User: How can a small helical binder cover a site where greasy side chains, spread over helices and strands, lie among charged groups and exposed backbone? The target is ribonuclease P protein component 2 from a Candidatus Woesearchaeota archaeon.

Target: MLNKIHDVNSANKQSATKATRMKALMPSLREKKRYVAFKIMSENKIVDFDAVSNAISESGRRLFGELGMAEVGLIPVKERWNPEKQLGLVRVSHKHVNHIKAAFALITKIDNHKAVVSSIGTSGIMKKAVERYMAG

Starting minibinder: DAEGLIEKIIEKFFIEHQELVEELVKKAAKNNGNGSAPSIEKLVKFILKEQEKFDKLKAEYEKELEEAEKKKQ

Predicted structure:
């Protein structure tokens, strides 16, 4: 399937008013997402992804507050958690990749164990993030 | 032996990391006292720039750890 964005420029003149109103009324439909792969280095391997996701969320809330975290749009991707390799994935809005990387940088403990969370790559497509950064 | 070396490398790494983060949080708290919505963006940039120092430390740590793992094999 060809990219409709490039073809739509000429078609936009014919339907621009309707499409413009829809985008203005529903901004969330226009929000692009990015997947951020991360690695955990810790004193003891962390098996429980809920502990990982809670630490990330808590760090973000401390740094940005609840409203800022809502704008980040953090969605931990539990099904891609790899406890053997300590690799995980989160989804954020594309404008907030650096915000979540900053939140990672401030984490020093997960589940009362010393830990470091490091971004290892980003992609707009989940499969590419997994293939490039998590296949190991 | 190699296992004792690995444990010391790991311990030093986490100690240095925690110290860097504590220093960074203190600097961020001082700057945020004057902040507004634009200061959050500057705070994020500051944190990521300071993380570059830690990235070098992490690379040295990973190299030392790889060398210690080879001795274990």
């Amino acid at each position: 399937m060809l990219n409709k964005i490039h073809d739509v420029n000429s078609a936009n003149k014919q339907s621009a008013t309707k499409a413009t109103r829809m985008k203005a009324l529903m901004p969330s439909l226009r929000e692009k997402k990015r997947y951020v792969a991360f690695k955990i280095m810790s004193e003891n391997k962390i098996v429980d992804f809920d502990a990982v996701s809670n630490a990330i969320s808590e760090s973000g809330r401390r740094l940005f507050g609840e409203l800022g975290m809502a704008e980040v749009g953090l969605i931990p991707v539990k099904e891609r958690w790899n406890p053997e390799k300590q690799l995980g994935l989160v989804r954020v809005s594309h404008k907030h990749v650096n915000h979540i990387k900053a939140a990672f940088a401030l984490i020093t403990k997960i589940d009362n164990h010393k830990a470091v969370v490091s971004s290892i790559g980003t992609s707009g497509i989940m499969k590419k993030a997994v293939e490039r950064y998590m296949a190991g | 032996d190699a296992e004792g070396l690995i444990e010391k490398i790991i311990e030093k790494f986490f100690i240095e990391h925690q110290e860097l983060v504590e220093e960074l949080v203190k600097k961020a708290a001082k700057n945020n006292g004057n902040g507004s919505a634009p200061s959050i963006e500057k705070l994020v940039k500051f944190i990521l720039k300071e993380q570059e120092k830690f990235d070098k430390l992490k690379a040295e740590y990973e190299k030392e750890l790889e060398e210690a793992e080879k001795k274990k094999q």

Model: It has to bury nonpolar surface without stranding polar groups. All structures and binding changes here are computed predictions rather than measurements. Each mutant is built on and compared with the reference, the best design so far.

User: Binder His17 touches target Thr108 and Val116, Val21 meets target Leu106 and Thr108, Glu41 hydrogen-bonds to target His99, and Ile47 lies against target Leu63, Ala102 and Leu106. What affinity change is expected from p.His17Ser, p.Val21Asn, p.Glu41Phe and p.Ile47Lys?

Model: A large predicted decrease. The mutant cannot be placed reliably, so its contacts are unknown. Burying lysine's charge among nonpolar side chains is one plausible cost.

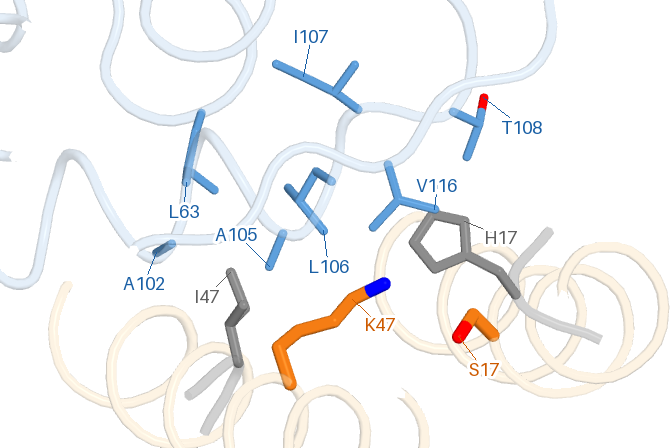
Binder p.Ile47Lys and p.His17Ser on the earlier pose near target Leu63, Leu106 and Val116, with old side chains gray, new ones orange and target residues blue. Each close-up shows one of several predicted models, with close polar atoms joined by dashes; the text follows the consensus of the predictions, so the two can differ.

User: Would p.Glu41Pro, p.Leu48Phe and p.Tyr61Lys be a step backward? Besides Glu41's hydrogen bond, they involve binder Leu48, against target Asn98, Lys101 and Ala102, and Tyr61, against target Met41.

Model: Yes, predicted binding worsens greatly, with no dependable bound arrangement. Proline may disturb the second helix, and phenylalanine may crowd leucine's space.

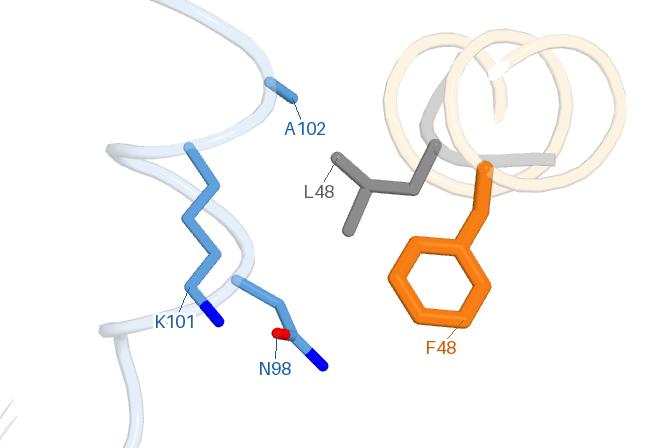
Binder p.Leu48Phe on the earlier pose, beside target Asn98, Lys101 and Ala102.

User: Binder Phe14 nestles among target Met41, Ser42, Glu43, Lys114, Ala115 and Val116. Val44 meets target Phe64, Asn98, His99 and Ala102, while Lys58 touches target Met41 and hydrogen-bonds to Ser118. Do p.Phe14Tyr, p.Val44Gln and p.Lys58Ser lose affinity?

Model: Yes, much predicted affinity is lost, and the placement is uncertain. Adding polar groups at two closely surrounded positions may cost more in lost hydration than it repays.

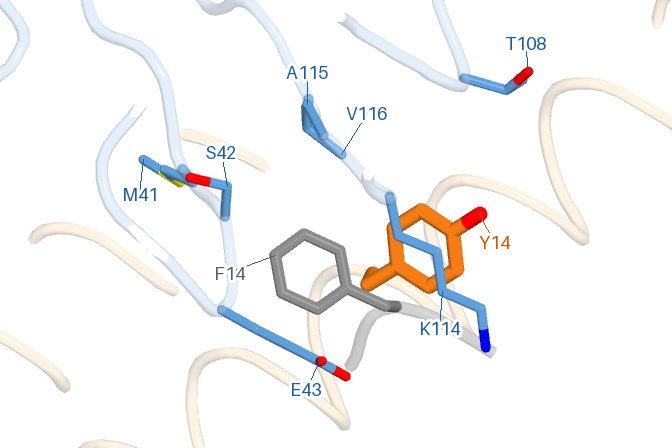
Binder p.Phe14Tyr among target Met41, Glu43, Lys114 and Val116.

User: Is a mutant with p.Leu5Glu, p.Lys27Gln, p.Glu64Gln and p.Leu65Ile a stronger binder? None of the old residues consistently touches the target.

Model: No, it is predicted to bind about as well. The new residues also stay clear of the target, which probably explains it. The starting design remains the reference.

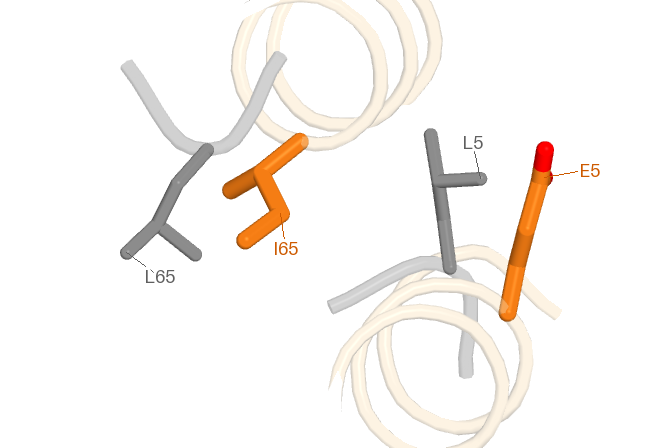
Binder p.Leu5Glu and p.Leu65Ile, with no target residue near enough to draw.

User: Any benefit from p.Phe14Met, p.Val44Ser, p.Phe54Leu and p.Glu62Trp? Binder Phe14 and Val44 cover the target's strand and helical patches respectively, Phe54 touches target Val116, and Glu62 grazes target Met41.

Model: None, they are a large predicted liability. Binder Met14 keeps most of the ring's partners and Trp62 reaches target Lys39 and Met41, but Ser44 retains only target His99 and Leu54 leaves target Val116. Thinner nonpolar packing may be responsible.

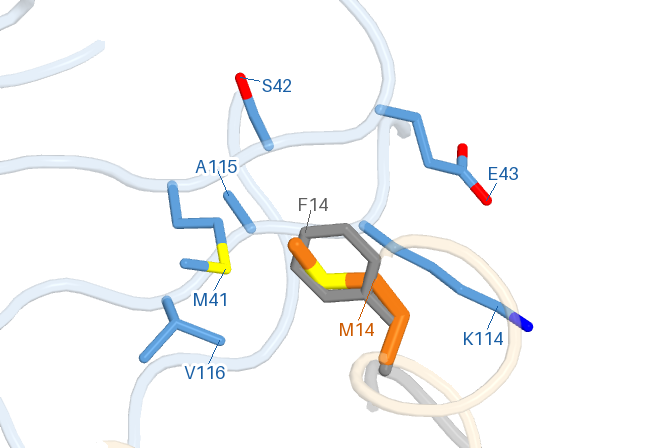
Binder p.Phe14Met among target Met41, Ser42, Lys114 and Val116.

User: What change is expected from p.Ile10Lys, p.Phe13Leu, p.Glu41Asp and p.Lys58Leu? Binder Ile10 has no lasting contact, Phe13 rests on target Met41 and Val116, and Glu41 and Lys58 bond to target His99 and Ser118.

Model: An increase in predicted affinity, so all four enter the reference. Binder Lys10 hydrogen-bonds to the target's Ser42 backbone, Asp41 keeps the bond to target His99, and both leucines make only glancing contact. Elsewhere, binder Glu62 forms a salt bridge with target Lys39, Gln18 meets target Thr108, and Leu65 meets target Met41. These additions may outweigh the contacts given up.

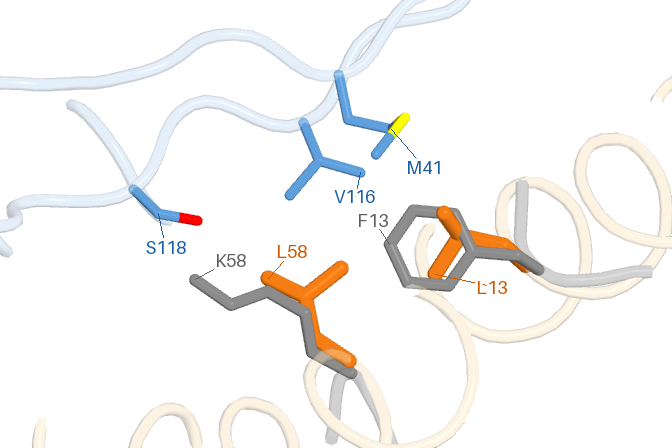
Binder p.Lys58Leu and p.Phe13Leu near target Met41, Val116 and Ser118.

User: Do p.Leu13Phe, p.Phe14Lys, p.Leu24Gly and p.Ile47Met cost affinity? Binder Leu13 grazes target Met41, Phe14 fills the strand patch, and Leu24 and Ile47 share target Leu106.

Model: Yes, predicted affinity falls steeply, and no trustworthy pose emerges. Lysine puts a charge where a ring was packed, and glycine may loosen the first helix.

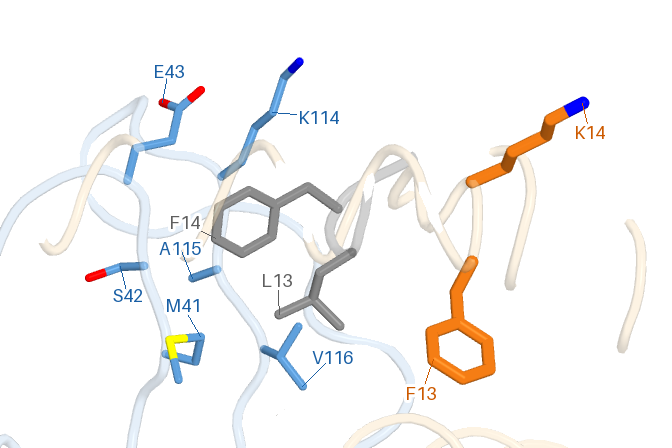
Binder p.Phe14Lys and p.Leu13Phe on the earlier pose, near target Met41, Glu43 and Val116.

User: Do p.Leu13Gln, p.Phe14Leu and p.His17Ile make a stronger binder? Alongside Leu13 and Phe14 on the strands, binder His17 touches target Thr108 and Val116 and now bonds to the target's Ala105 backbone.

Model: No, a much weaker one is predicted. Binder Gln13 still grazes target Met41, Leu14 keeps only target Met41 through Glu43, and Ile17 meets target Met41 and Val116. The backbone bonds from binder positions 10 and 17 disappear, probably compounding the reduced coverage.

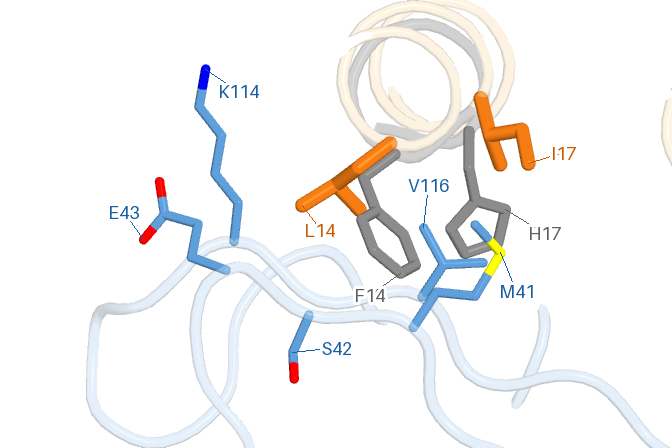
Binder p.Phe14Leu and p.His17Ile near target Met41, Glu43 and Val116, with the old binder laid onto the new pose.

User: Any benefit from p.Phe14Trp, p.Val44Thr, p.Phe54Tyr and p.Leu58Val? Binder Phe14 and Val44 hold their usual patches, while Phe54 and Leu58 skim target Val116.

Model: None, modelled binding suffers badly. Binder Tyr54 settles on target Val116, but Trp14 keeps only target Lys114, Thr44 loses target Phe64, and Val58 makes scant contact. Binder Lys10 also loses its bond. Tryptophan may be too bulky to seat as phenylalanine does.

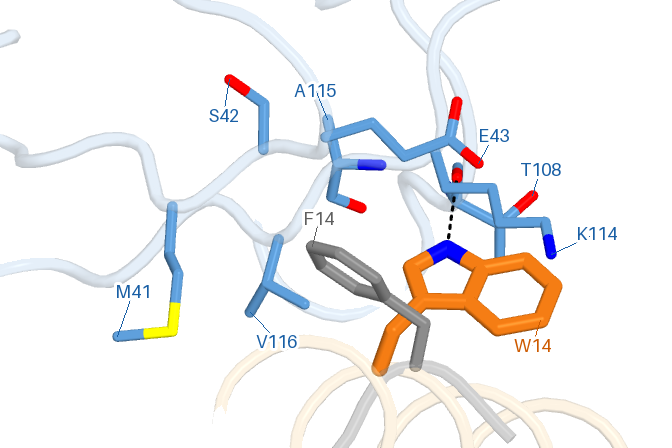
Binder p.Phe14Trp near target Met41, Thr108, Lys114 and Val116.

User: Would p.Phe14Leu, p.Val21Ile and p.Glu62Gln set the binder back? They replace the ring on the strands, the valine on target Leu106 and Thr108, and the partner of target Lys39.

Model: Yes, predicted binding is far worse. Binder Ile21 keeps valine's contacts, but Leu14 misses target Met41 and Val116, and neutral Gln62 cannot form the salt bridge. Either loss could matter.

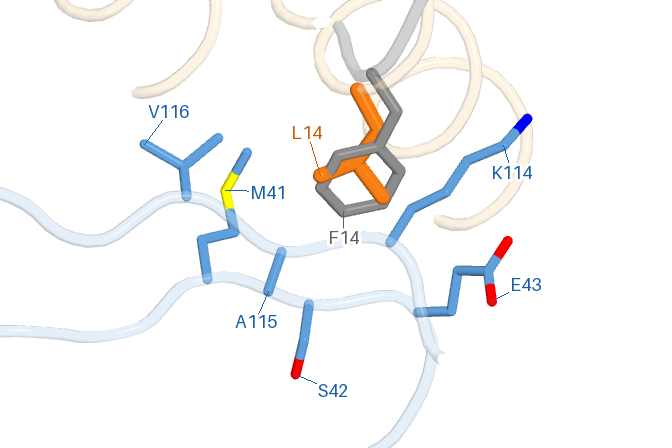
Binder p.Phe14Leu among target Met41, Ser42, Ala115 and Val116.

User: What is expected from p.Lys10Ala, p.Leu13Phe and p.Phe54Met? Binder Lys10 bonds to target Ser42, while Leu13 and Phe54 brush target Met41 and Val116 respectively.

Model: A decrease in predicted affinity. Binder Phe13 gains target Val116, but Ala10 has no stable contact and Met54 only skims target Ala105. This fits a useful role for lysine's backbone bond, without isolating it.

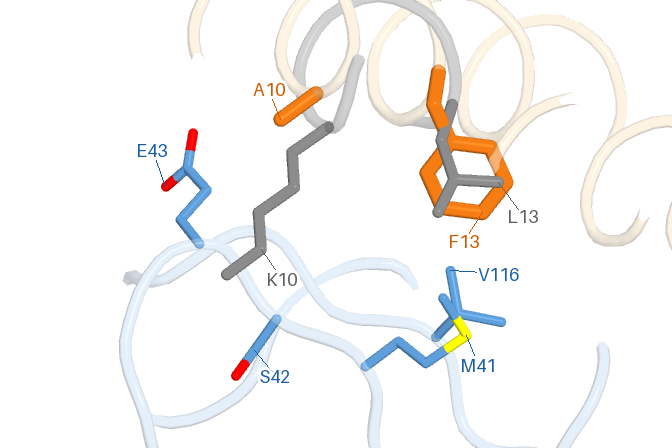
Binder p.Lys10Ala and p.Leu13Phe near target Met41, Ser42 and Val116.

User: Are p.Lys10Gly, p.Phe14Asn, p.Leu24Glu and p.Gln51Arg a step backward? Binder Lys10 and Phe14 engage the strands, Leu24 touches target Leu106, and Gln51 touches target Ala105.

Model: Yes, a large one in predicted binding, and the binder shifts. Its Arg51 adds hydrogen bonds to target Ser118 and the Val117 backbone, but Gly10 and Glu24 disengage and Asn14 meets only target Thr108. The new bonds apparently cannot replace the lost packing.

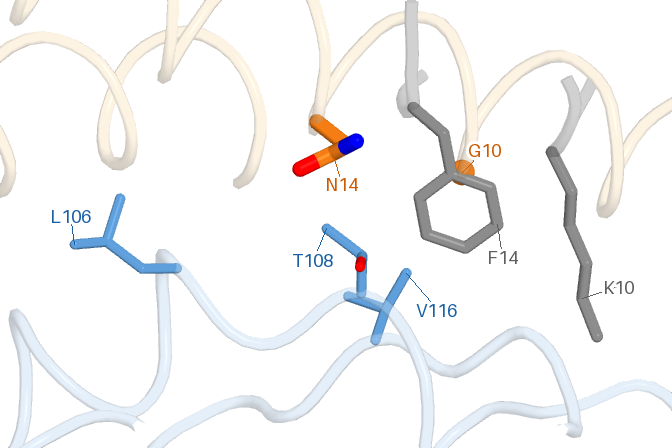
Binder p.Phe14Asn and p.Lys10Gly with target Leu106, Thr108 and Val116, the old binder laid onto the new pose.

User: Is affinity lost with p.His17Lys, p.Leu20Phe and p.Leu65Ile? Binder His17 engages target Ala105, Thr108 and Val116, Leu20 has no regular partner, and Leu65 rests on target Met41.

Model: No, predicted affinity rises, and this mutant becomes the reference. Binder Lys17 keeps the target's Ala105 backbone bond and Val116 contact, Phe20 grazes target Ala105, and Ile65 stays on target Met41. Binder Leu13 and Leu58 now close onto target Val116, and Lys10 onto target Met41. Snugger seating on the strands may explain the gain, though no single substitution can be credited.

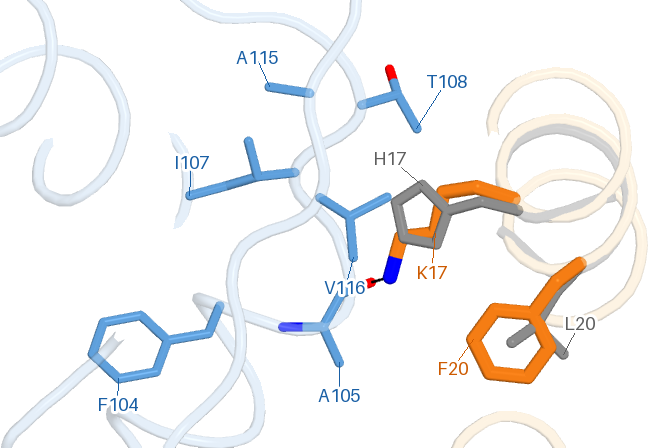
Binder p.His17Lys and p.Leu20Phe near target Ala105, Thr108 and Val116.

User: Do p.Gly4Ala, p.Ser36Glu and p.Phe54Tyr strengthen binding? In this reference, none of those positions touches the target consistently.

Model: No, predicted binding is weaker. Binder Tyr54 brushes target Val116 while Leu13 and Leu58 lose it, and the other two new residues stay clear. Packing may be disturbed, but the contacts give no firm explanation.

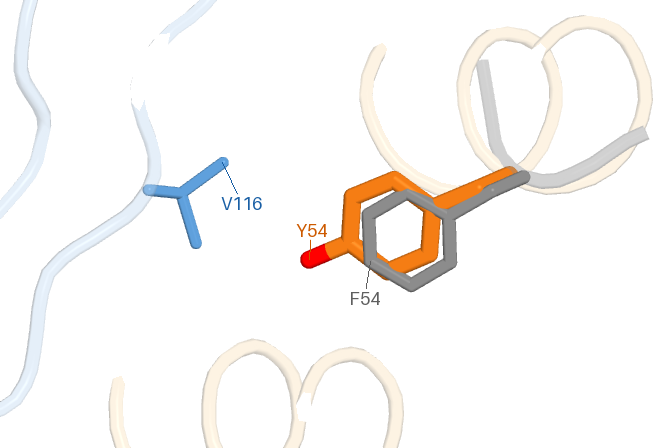
Binder p.Phe54Tyr beside target Val116.

User: Any benefit from p.Phe14Arg, p.Leu24Lys and p.Leu58Ile? Binder Phe14 spans the strand patch, Leu24 skims target Leu106, and Leu58 lies on target Val116.

Model: None, they carry a heavy predicted penalty. Binder Arg14 bonds to the backbone of target Met41 and Ser42, but Lys10 loses its bond there, Lys24 disengages, and Ile58 leaves target Val116. Polar contacts again seem a poor exchange for nonpolar fit.

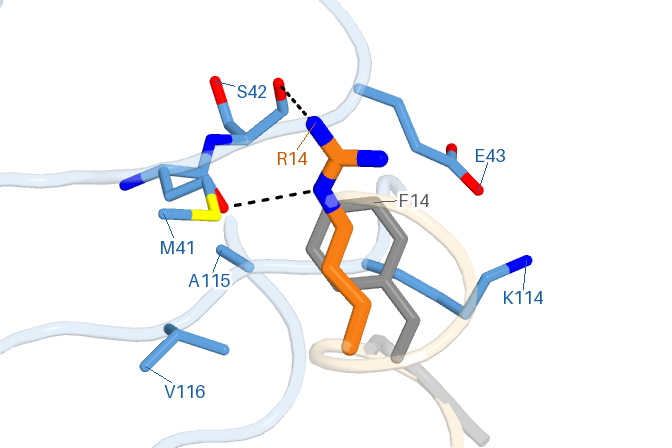
Binder p.Phe14Arg among target Met41, Ser42, Glu43 and Val116.

User: What change is expected from p.Lys17Arg, p.Gln18Glu, p.Ile40Leu and p.Ile65Pro? Binder Lys17 bonds to target Ala105, Gln18 grazes target Thr108, Ile40 touches target Phe64, and Ile65 touches target Met41.

Model: A large drop in predicted affinity. Binder Arg17 keeps the bond, and Glu18 and Leu40 broaden their contacts, but Pro65 leaves target Met41. Proline lacks the backbone hydrogen a helix needs, so it may disrupt the second helix.

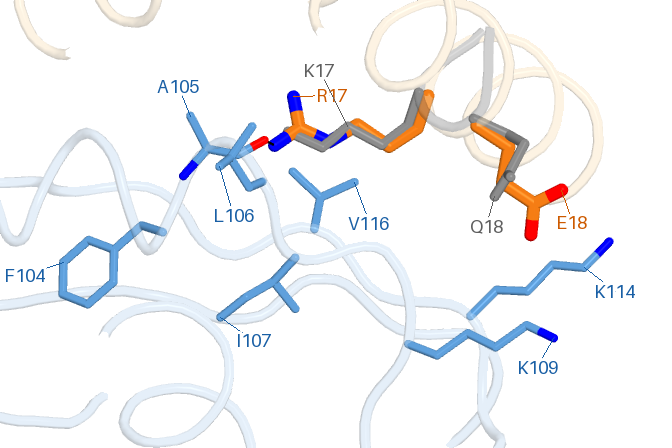
Binder p.Lys17Arg and p.Gln18Glu near target Ala105, Lys114 and Val116.

User: Which design comes out best, and what does this target want?

Model: The best carries p.Ile10Lys, p.Phe13Leu, p.His17Lys, p.Leu20Phe, p.Glu41Asp, p.Lys58Leu and p.Leu65Ile, and is predicted to bind far better than the start.

Final design: DAEGLIEKIKEKLFIEKQEFVEELVKKAAKNNGNGSAPSIDKLVKFILKEQEKFDKLLAEYEKEIEEAEKKKQ

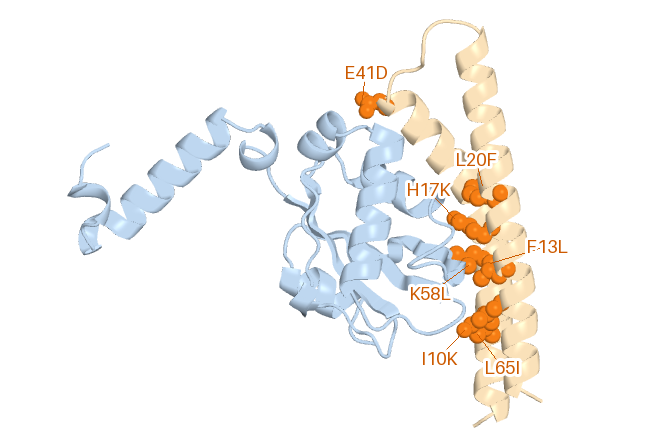
The final complex, with the target pale blue, the binder pale orange and side chains that differ from the start as orange spheres.

The predictions favor nonpolar cover on both patches. On the strands, that means binder Phe14, supported by Leu13 and Leu58 on target Val116 and Ile65 on target Met41. On the helices, it means aliphatic side chains at binder positions 21, 40, 43, 44, 47 and 48. Around these, the favored design has Lys10 and Lys17 donating hydrogen bonds to target backbone, Asp41 bonding to target His99, and Glu62 pairing with target Lys39.

Every mutant replacing binder Phe14 or Val44 is predicted to bind far worse, though always with other substitutions present. With the same caveat, the predictions argue against proline in the helices and against trading packed nonpolar side chains for polar or charged ones.